A lysine on one strand of the KTSC domain-containing protein from Pluralibacter was the most distinctive residue of the site, a positive charge met by both polar and nonpolar side chains of a nanobody binder. All structures and outcomes were computed rather than measured, with changes in binding reflecting how a structure prediction model rated each variant's interface.

Target sequence: MEIYANKKGTSGVKAYEIEQDSITVYFKNSSVYLYNASHPGSAVVAEMQKLARRGEGLNDYINQHVKADCFVLKR

Starting nanobody, numbered sequentially along the chain: QVQLVESGGGLVQAGGSLRLSCAASGSLGRIYIMGWYRQAPGKQRELVAAITSEGKINYADSVKGRFTLSRDNAKNTVYLQMNSLKPEDTAVYYCNVWYNRDYWGQGTQVTVSS

Computed backbone of the complex, before any changes:
């Protein structure tokens, strides 16, 4: 599990976990979502992985381009 | 619930050292993060250092090589050893534990005089 740098300081993302074709996103409010090749798809997952490693823009990208296209692991 | 007990902090001259500690009470599961954030007046709270339950440590670039985060698993306690302190390290330092949600300490003042 990797700590999200949150360079802007305003993101609700706490941490993430990257695997070959997926990303799990851990939010500060306990929500956990899985994004993979099925939902939202490999190209979107690759962009999410890039933004997660950069430490900014991930939550904005999810809200704008991914929305609810994911698996809910914990609400 | 998780409760946090912070200790350490204070006034020190530039070049000096301080050690912060934070003990978490209650049960932590398999997935948690413990560490330290800081906030200077007029600035946003920023990550200083944090450790995951699996032992991965992240440092802010501004503190790498000067600060060392360590953990005592038996006591659910993290320590921040702050060496080579600079005036720009002056801030309120907050213990943070994330276990399904964020838990915050009350903060401890660190003041580094020139």
């Amino acid at each position: 599990m990797e700590i999200y740098a949150n360079k802007k300081g305003t993101s609700g993302v706490k941490a993430y976990e990257i695997e070959q074709d997926s990303i799990t996103v851990y939010f500060k409010n306990s929500s956990v979502y899985l994004y993979n090749a099925s939902h939202p798809g490999s190209a979107v997952v690759a962009e999410m992985q890039k933004l997660a490693r950069r430490g900014e823009g991930l939550n904005d990208y999810i809200n704008q381009h991914v929305k609810a296209d994911c698996f809910v692991l914990k609400r | 619930q998780v409760q946090l007990v912070e200790s350490g902090g204070g006034l020190v001259q530039a070049g000096g050292s301080l050690r912060l500690s934070c003990a978490a009470s209650g049960s932590l599961g398999r997935i948690y993060i413990m560490g330290w954030y800081r906030q200077a007046p007029g600035k946003q709270r920023e990550l200083v250092a944090a450790i995951t339950s699996e032992g991965k440590i992240n440092y802010a670039d501004s503190v790498k090589g000067r600060f060392t985060l360590s953990r005592d698993n038996a006591k659910n306690t993290v320590y921040l050893q702050m060496n080579s302190l600079k005036p720009e390290d002056t801030a309120v330092y907050y213990c943070n534990v994330w276990y399904n949600r964020d838990y915050w300490g009350q903060g401890t003042q660190v003041t580094v005089s020139s």

That lysine, Lys14, formed a salt bridge with the binder's Asp102, donated hydrogen bonds to its Tyr37 and Asn96, and lay against its Ile33 and Trp98. The binder's CDR1 and CDR2 covered the target's N-terminal Met1, Glu2 and Ile3. Each design was made from, and compared with, the best sequence so far, termed the parent sequence.

## Design 1: positions 50 and 100

The predicted binding outcome for Ala50 to Trp with Asn100 to Glu was a large loss. In the parent sequence, Ala50 of CDR2 grazed the target's Ile3, while Asn100 of CDR3 hydrogen-bonded to the target's Ser30, backbone to backbone, and to its Lys74. The variant could not be placed reliably. Tryptophan may have been too bulky, but neither mutation was isolated, and both were discarded.

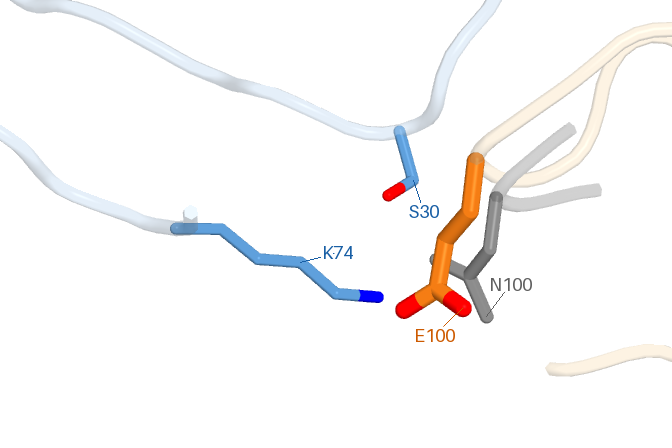
Asn100 to Glu, overlaid on the parent's pose near the target's Ser30 and Lys74, with the old side chain gray, the new one orange and target residues blue. These views use one predicted model apiece and draw its polar contacts as dashes; the description keeps to bonds found in a majority of the models.

## Design 2: positions 33 and 100

The variant combining Ile33 to Leu and Asn100 to Gly was predicted to be strongly affinity-lowering. Ile33 of CDR1 had rested against the target's Met1, Ile3 and Lys14. Leucine branches differently and glycine loosens a loop, so either might have disturbed the fit, but no dependable pose emerged to distinguish them. Neither was kept.

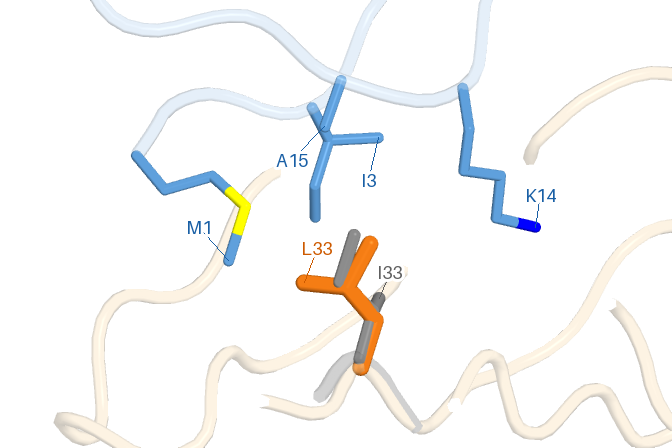
Ile33 to Leu, with the target's Met1, Ile3, Lys14 and Ala15.

## Design 3: position 102

Asp102 to Gly was classified by the prediction as severely affinity-reducing. It removed the CDR3 carboxylate that paired with the target's Lys14, and the complex lost any well-defined arrangement. The salt bridge therefore appeared to be an anchor, although added loop flexibility may also have mattered. Aspartate stayed.

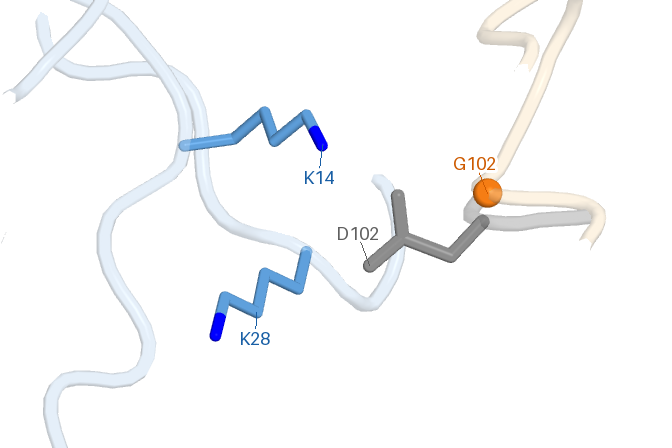
Asp102 to Gly, overlaid on the parent's pose beside the target's Lys14 and Lys28.

## Design 4: position 101

In essence, Arg101 to Ala left predicted binding where it was. Both side chains at this CDR3 position only brushed the target's Lys28, suggesting that the arginine contributed little. The binder's Gln44 gained a hydrogen bond to the target's Lys8 backbone, and its Asn100 settled against the target's Ser30, without evident benefit. The parent sequence was retained.

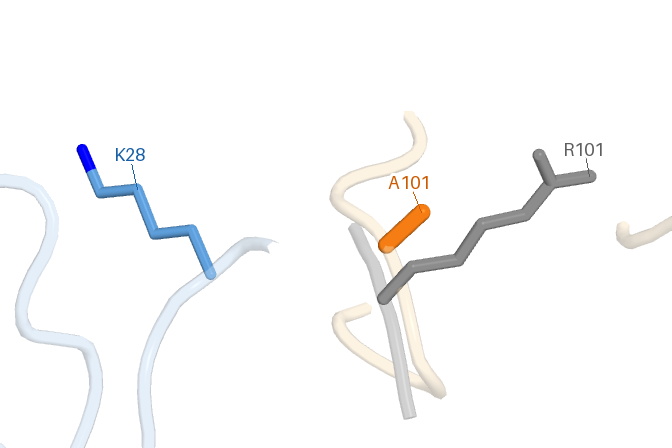
Arg101 to Ala, next to the target's Lys28.

## Design 5: positions 31 and 102

The variant carrying Ile31 to Lys and Asp102 to Glu was predicted to be a stronger binder than the parent sequence. Ile31 of CDR1 had lain against the target's Met1, whereas lysine formed a salt bridge with its Glu17 and leaned on its Tyr26. Glu102, longer than aspartate by a methylene, kept the bridge to Lys14 and also packed against the target's Lys28. The binder's Trp98 gained contact with Met1. Either mutation could explain the gain, and both were carried forward.

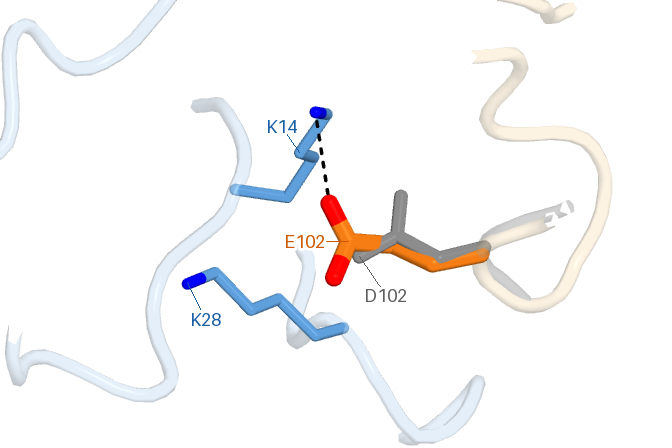
Asp102 to Glu, with the target's Lys14 and Lys28.

## Design 6: position 96

Against the target, the Asn96 to Gln variant was predicted to outperform the parent sequence. Either amide at this CDR3 position hydrogen-bonded to the target's Lys14, but with glutamine the binder's Trp98 gained a hydrogen bond to the target's Lys28 backbone. The longer side chain may have let the loop sit more favorably. Gln96 was adopted.

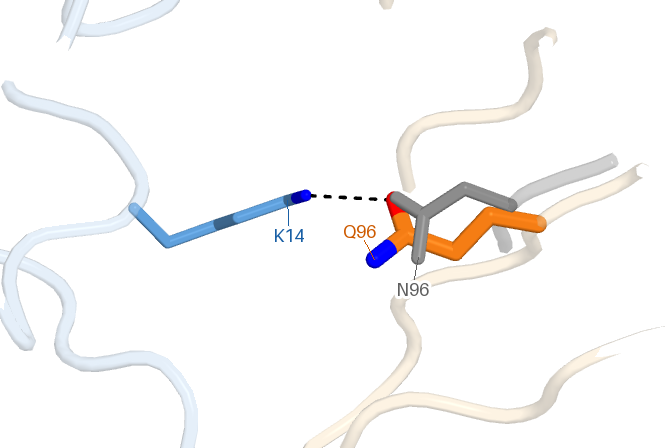
Asn96 to Gln, beside the target's Lys14.

## Design 7: positions 30 and 50

For Arg30 to Ser with Ala50 to Gly, the computed binding outcome was no appreciable change. The binder's position 30, in CDR1, made no persistent contact with the target as either residue, and glycine at position 50 skimmed the target's Ile3 much as alanine had. The pair was not kept.

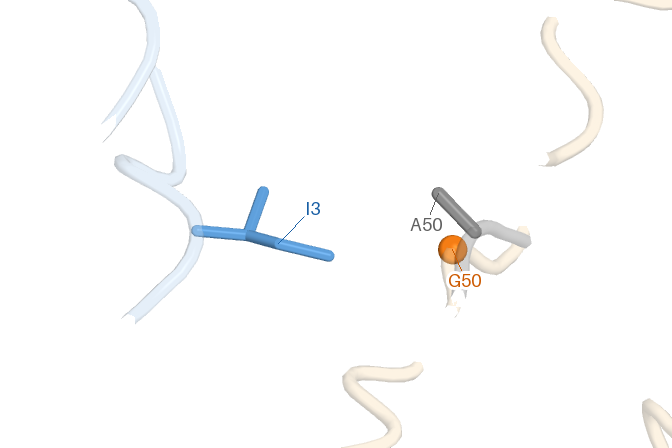
Ala50 to Gly, near the target's Ile3.

## Design 8: positions 58 and 100

Asn58 to Tyr together with Asn100 to Asp was predicted to be affinity-enhancing. In CDR2, asparagine had packed against the target's Ile3, and the broader tyrosine ring covered its Ala5 too. Asp100 gave up the hydrogen bonds to the target's Ser30 and Lys74, staying only loosely against Lys28, Asn29 and Ser30.

Elsewhere, the binder's Glu102 gained a salt bridge to Lys28 and its Gln44 bonded to the Lys8 backbone, while its Trp98 lost a hydrogen bond to the target's Phe27 backbone. Wider nonpolar coverage and the added charge pairing plausibly outweighed the losses, though the mutations were not separated. Both entered the parent sequence.

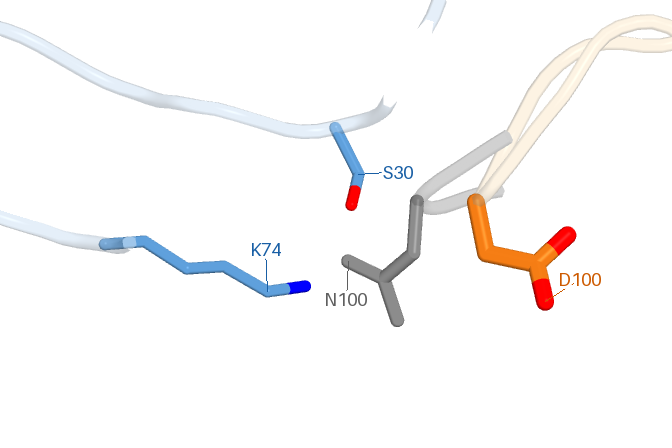
Asn100 to Asp, with the target's Ser30 and Lys74.

## Design 9: position 50

The prediction classed Ala50 to Ile as sharply affinity-reducing. Alanine had made only glancing contact with the target's Ile3, yet with isoleucine no credible complex was obtained. Together with the earlier tryptophan design, this suggested a space too tight for a large side chain. The mutation was dropped.

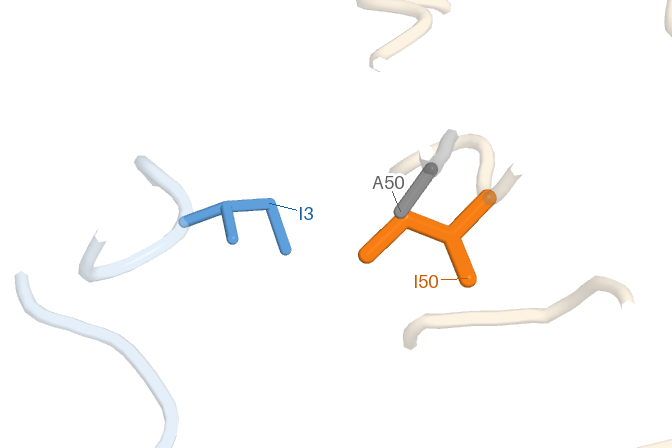
Ala50 to Ile, next to the target's Ile3.

## Design 10: positions 54 and 58

Together, Glu54 to Ser and Tyr58 to Phe pushed predicted binding downward. Glu54 of CDR2 had packed against the target's Met1 and hydrogen-bonded to its backbone, whereas serine made no lasting contact. Phenylalanine preserved the packing on the target's Ile3 and Ala5, making position 54 the likelier, though unproven, cause. The binder's Lys31 gained a hydrogen bond to the target's Tyr26, but its Glu102 lost the bridge to Lys28. Neither mutation was kept.

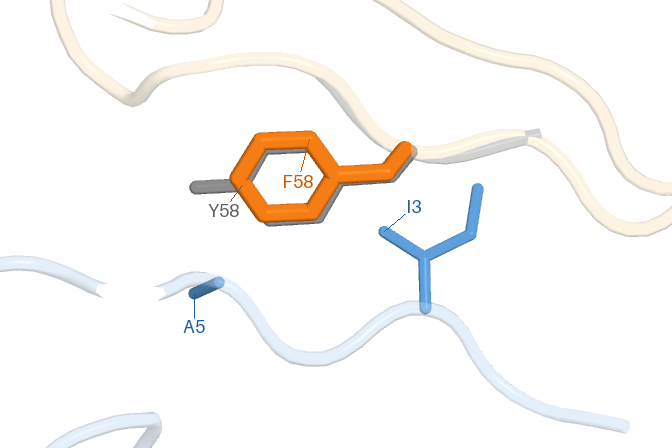
Tyr58 to Phe, with the target's Ile3 and Ala5.

## Design 11: position 58

Built from the same parent sequence, the Tyr58 to Glu variant was the weaker predicted binder. Glutamate still met the target's Ile3 but no longer covered Ala5, and the binder's Gln44 and Glu102 lost their respective links to Lys8 and Lys28. A flexible, charged side chain apparently suited this nonpolar patch less well than a ring. Tyrosine remained.

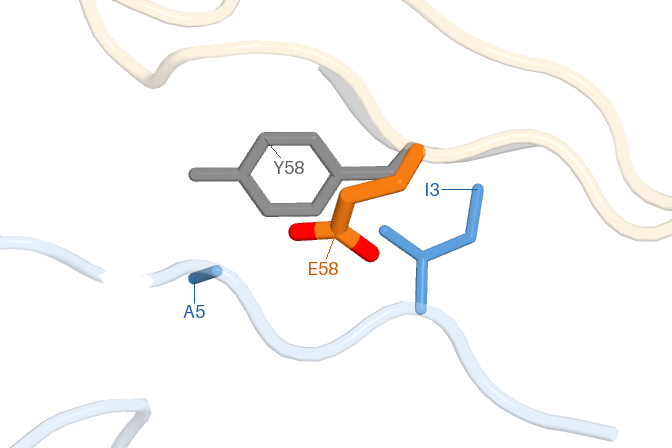
Tyr58 to Glu, beside the target's Ile3 and Ala5.

## Design 12: position 54

The Glu54 to Met variant performed worse against the target than the parent sequence in the prediction. Methionine removed a negative charge close to the target's Glu17, but lost both the packing and the hydrogen bond at Met1. As in the serine design, the binder's Lys31 bonded to Tyr26 and its Glu102 lost the Lys28 bridge. Holding Met1 seemed to be worth the possible repulsion, and Glu54 was retained.

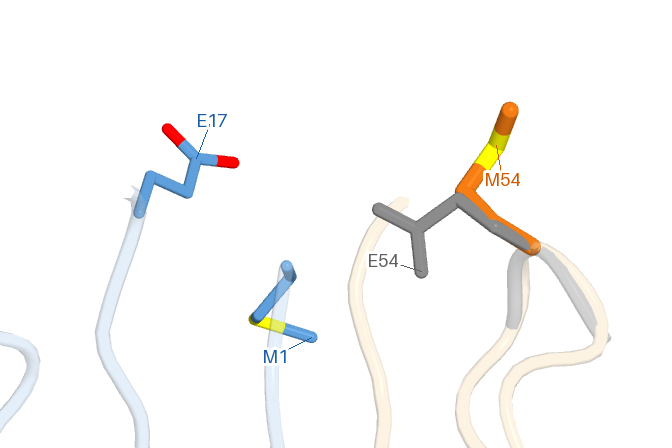
Glu54 to Met, with the target's Met1 and Glu17.

## Design 13: positions 50 and 100

Relative to the parent sequence, Ala50 to Gly with Asp100 to Ser brought neither gain nor loss in predicted binding. Gly50 stayed in marginal contact with the target's Ile3, and Ser100 restored the hydrogen bonds to the target's Ser30 and Lys74. However, the binder's Lys31 no longer packed against Tyr26, and its Glu102 lost the Lys28 bridge. These changes may have cancelled out, and the pair was set aside.

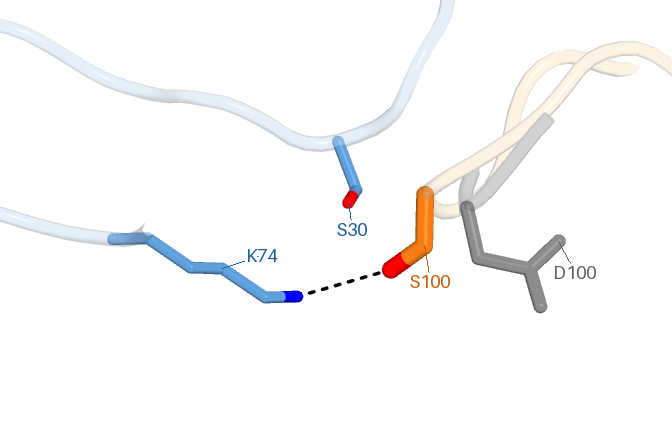
Asp100 to Ser, with the target's Ser30 and Lys74.

## Design 14: position 32

Tyr32 to Phe was predicted to be affinity-preserving. Either ring at this CDR1 position only fleetingly met the target's Met1, so the hydroxyl appeared to have little role at the interface. The parent sequence was unchanged.

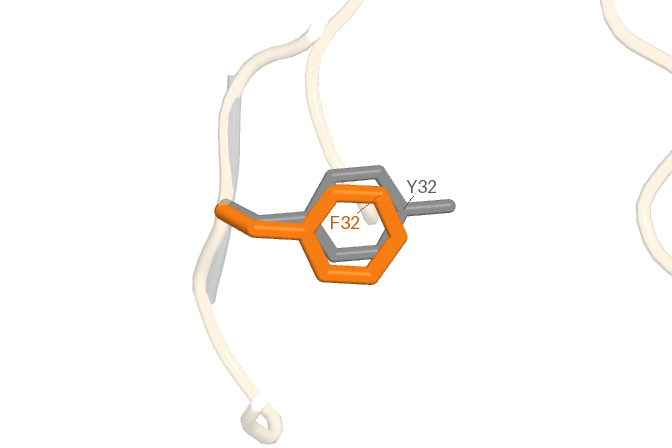
Tyr32 to Phe, with no target residue near enough to be drawn.

## Design 15: positions 31 and 96

The double reversion of Lys31 to Ile and Gln96 to Asn was computed to be strongly affinity-reducing. In the parent sequence, Lys31 lay against the target's Met1 and Tyr26 and paired with its Glu17, whereas isoleucine kept only Met1. Asn96 still bonded to Lys14, but the binder's Thr52 lost contact with Met1. Losing the salt bridge probably contributed, although glutamine had earlier proved favorable on its own. Both reversions were rejected.

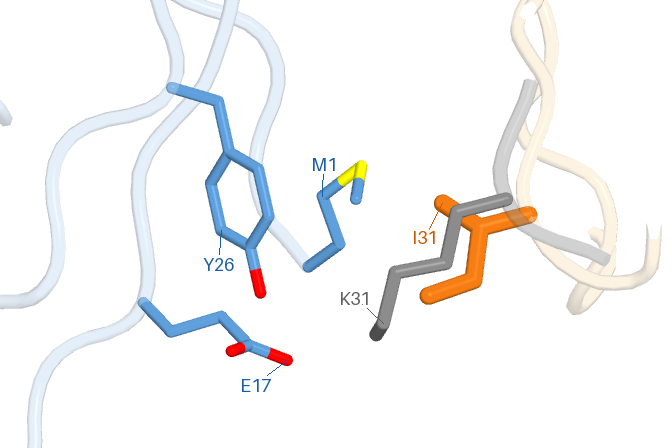
Lys31 to Ile, with the target's Met1, Glu17 and Tyr26.

## Design 16: position 50

On its own, Ala50 to Gly pushed predicted binding upward. Both residues merely grazed the target's Ile3, so the contacts did not explain the gain. Relief of crowding would fit the results with larger residues, but glycine had brought no net benefit in the paired designs, where the partner mutations or the sequence background may have masked it. Gly50 was adopted.

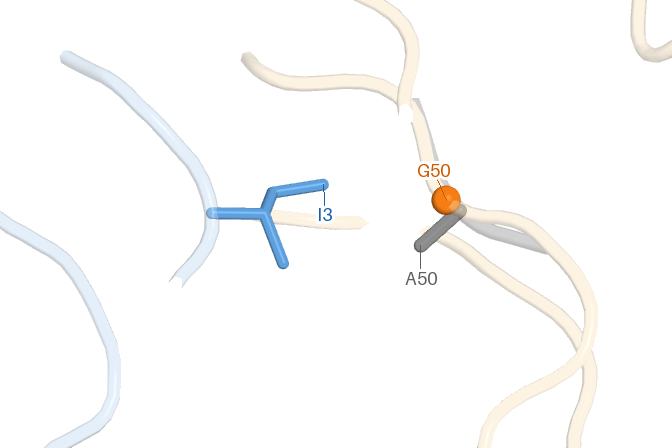
Ala50 to Gly, beside the target's Ile3.

## Design 17: position 102

Made from the new parent sequence, the Glu102 to Trp variant was predicted to be a far weaker binder. Glutamate had formed salt bridges with the target's Lys14 and Lys28 and packed against the latter, while the variant could not be positioned with any certainty. Since tiny glycine and bulky tryptophan both fared badly here, the missing negative charge was the simplest common explanation. Glu102 stayed.

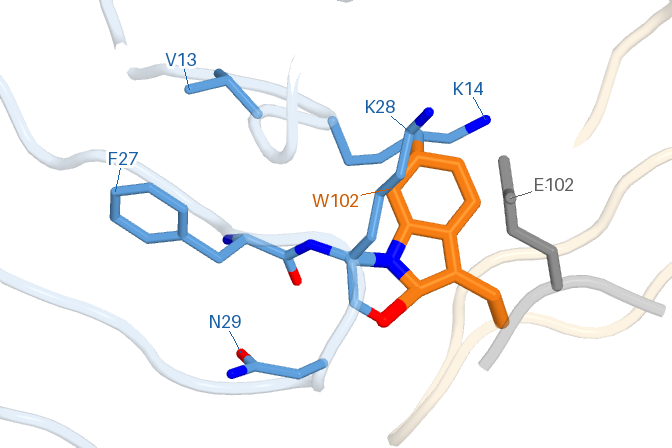
Glu102 to Trp, among the target's Val13, Lys14, Phe27, Lys28 and Asn29.

## The resulting interface

The best design overall was design 16, which combined Ile31 to Lys, Ala50 to Gly, Asn58 to Tyr, Asn96 to Gln, Asn100 to Asp and Asp102 to Glu. Its interface was modelled with confidence, and its predicted binding was far better than that of the starting nanobody.

Final sequence: QVQLVESGGGLVQAGGSLRLSCAASGSLGRKYIMGWYRQAPGKQRELVAGITSEGKIYYADSVKGRFTLSRDNAKNTVYLQMNSLKPEDTAVYYCQVWYDREYWGQGTQVTVSS

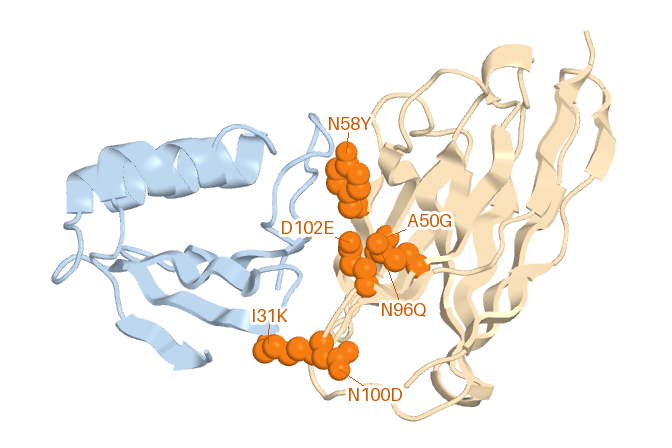
The final complex, with the target pale blue, the binder pale orange and the side chains that differ from the start as orange spheres.

The predictions favored a binder that surrounded the target's Lys14, with an acid at position 102 (glutamate also reached Lys28), glutamine at 96, and the retained Tyr37, Ile33 and Trp98. Along the target's N-terminus, they favored Glu54 holding Met1 and an aromatic ring at 58 covering Ile3 and Ala5, supported by the unvaried Thr52 and by Lys56, which paired with Glu2. The best designs also met the target's Glu17 with a lysine at 31. The binder's positions 30, 32 and 101 appeared tolerant, and hydrogen bonds from position 100 seemed dispensable. The changes to avoid, on these predictions, were removing the charge at 102, giving up the Met1 contacts at 54, putting an acid at 58, and placing a bulky side chain at 50, where glycine or alanine fitted best.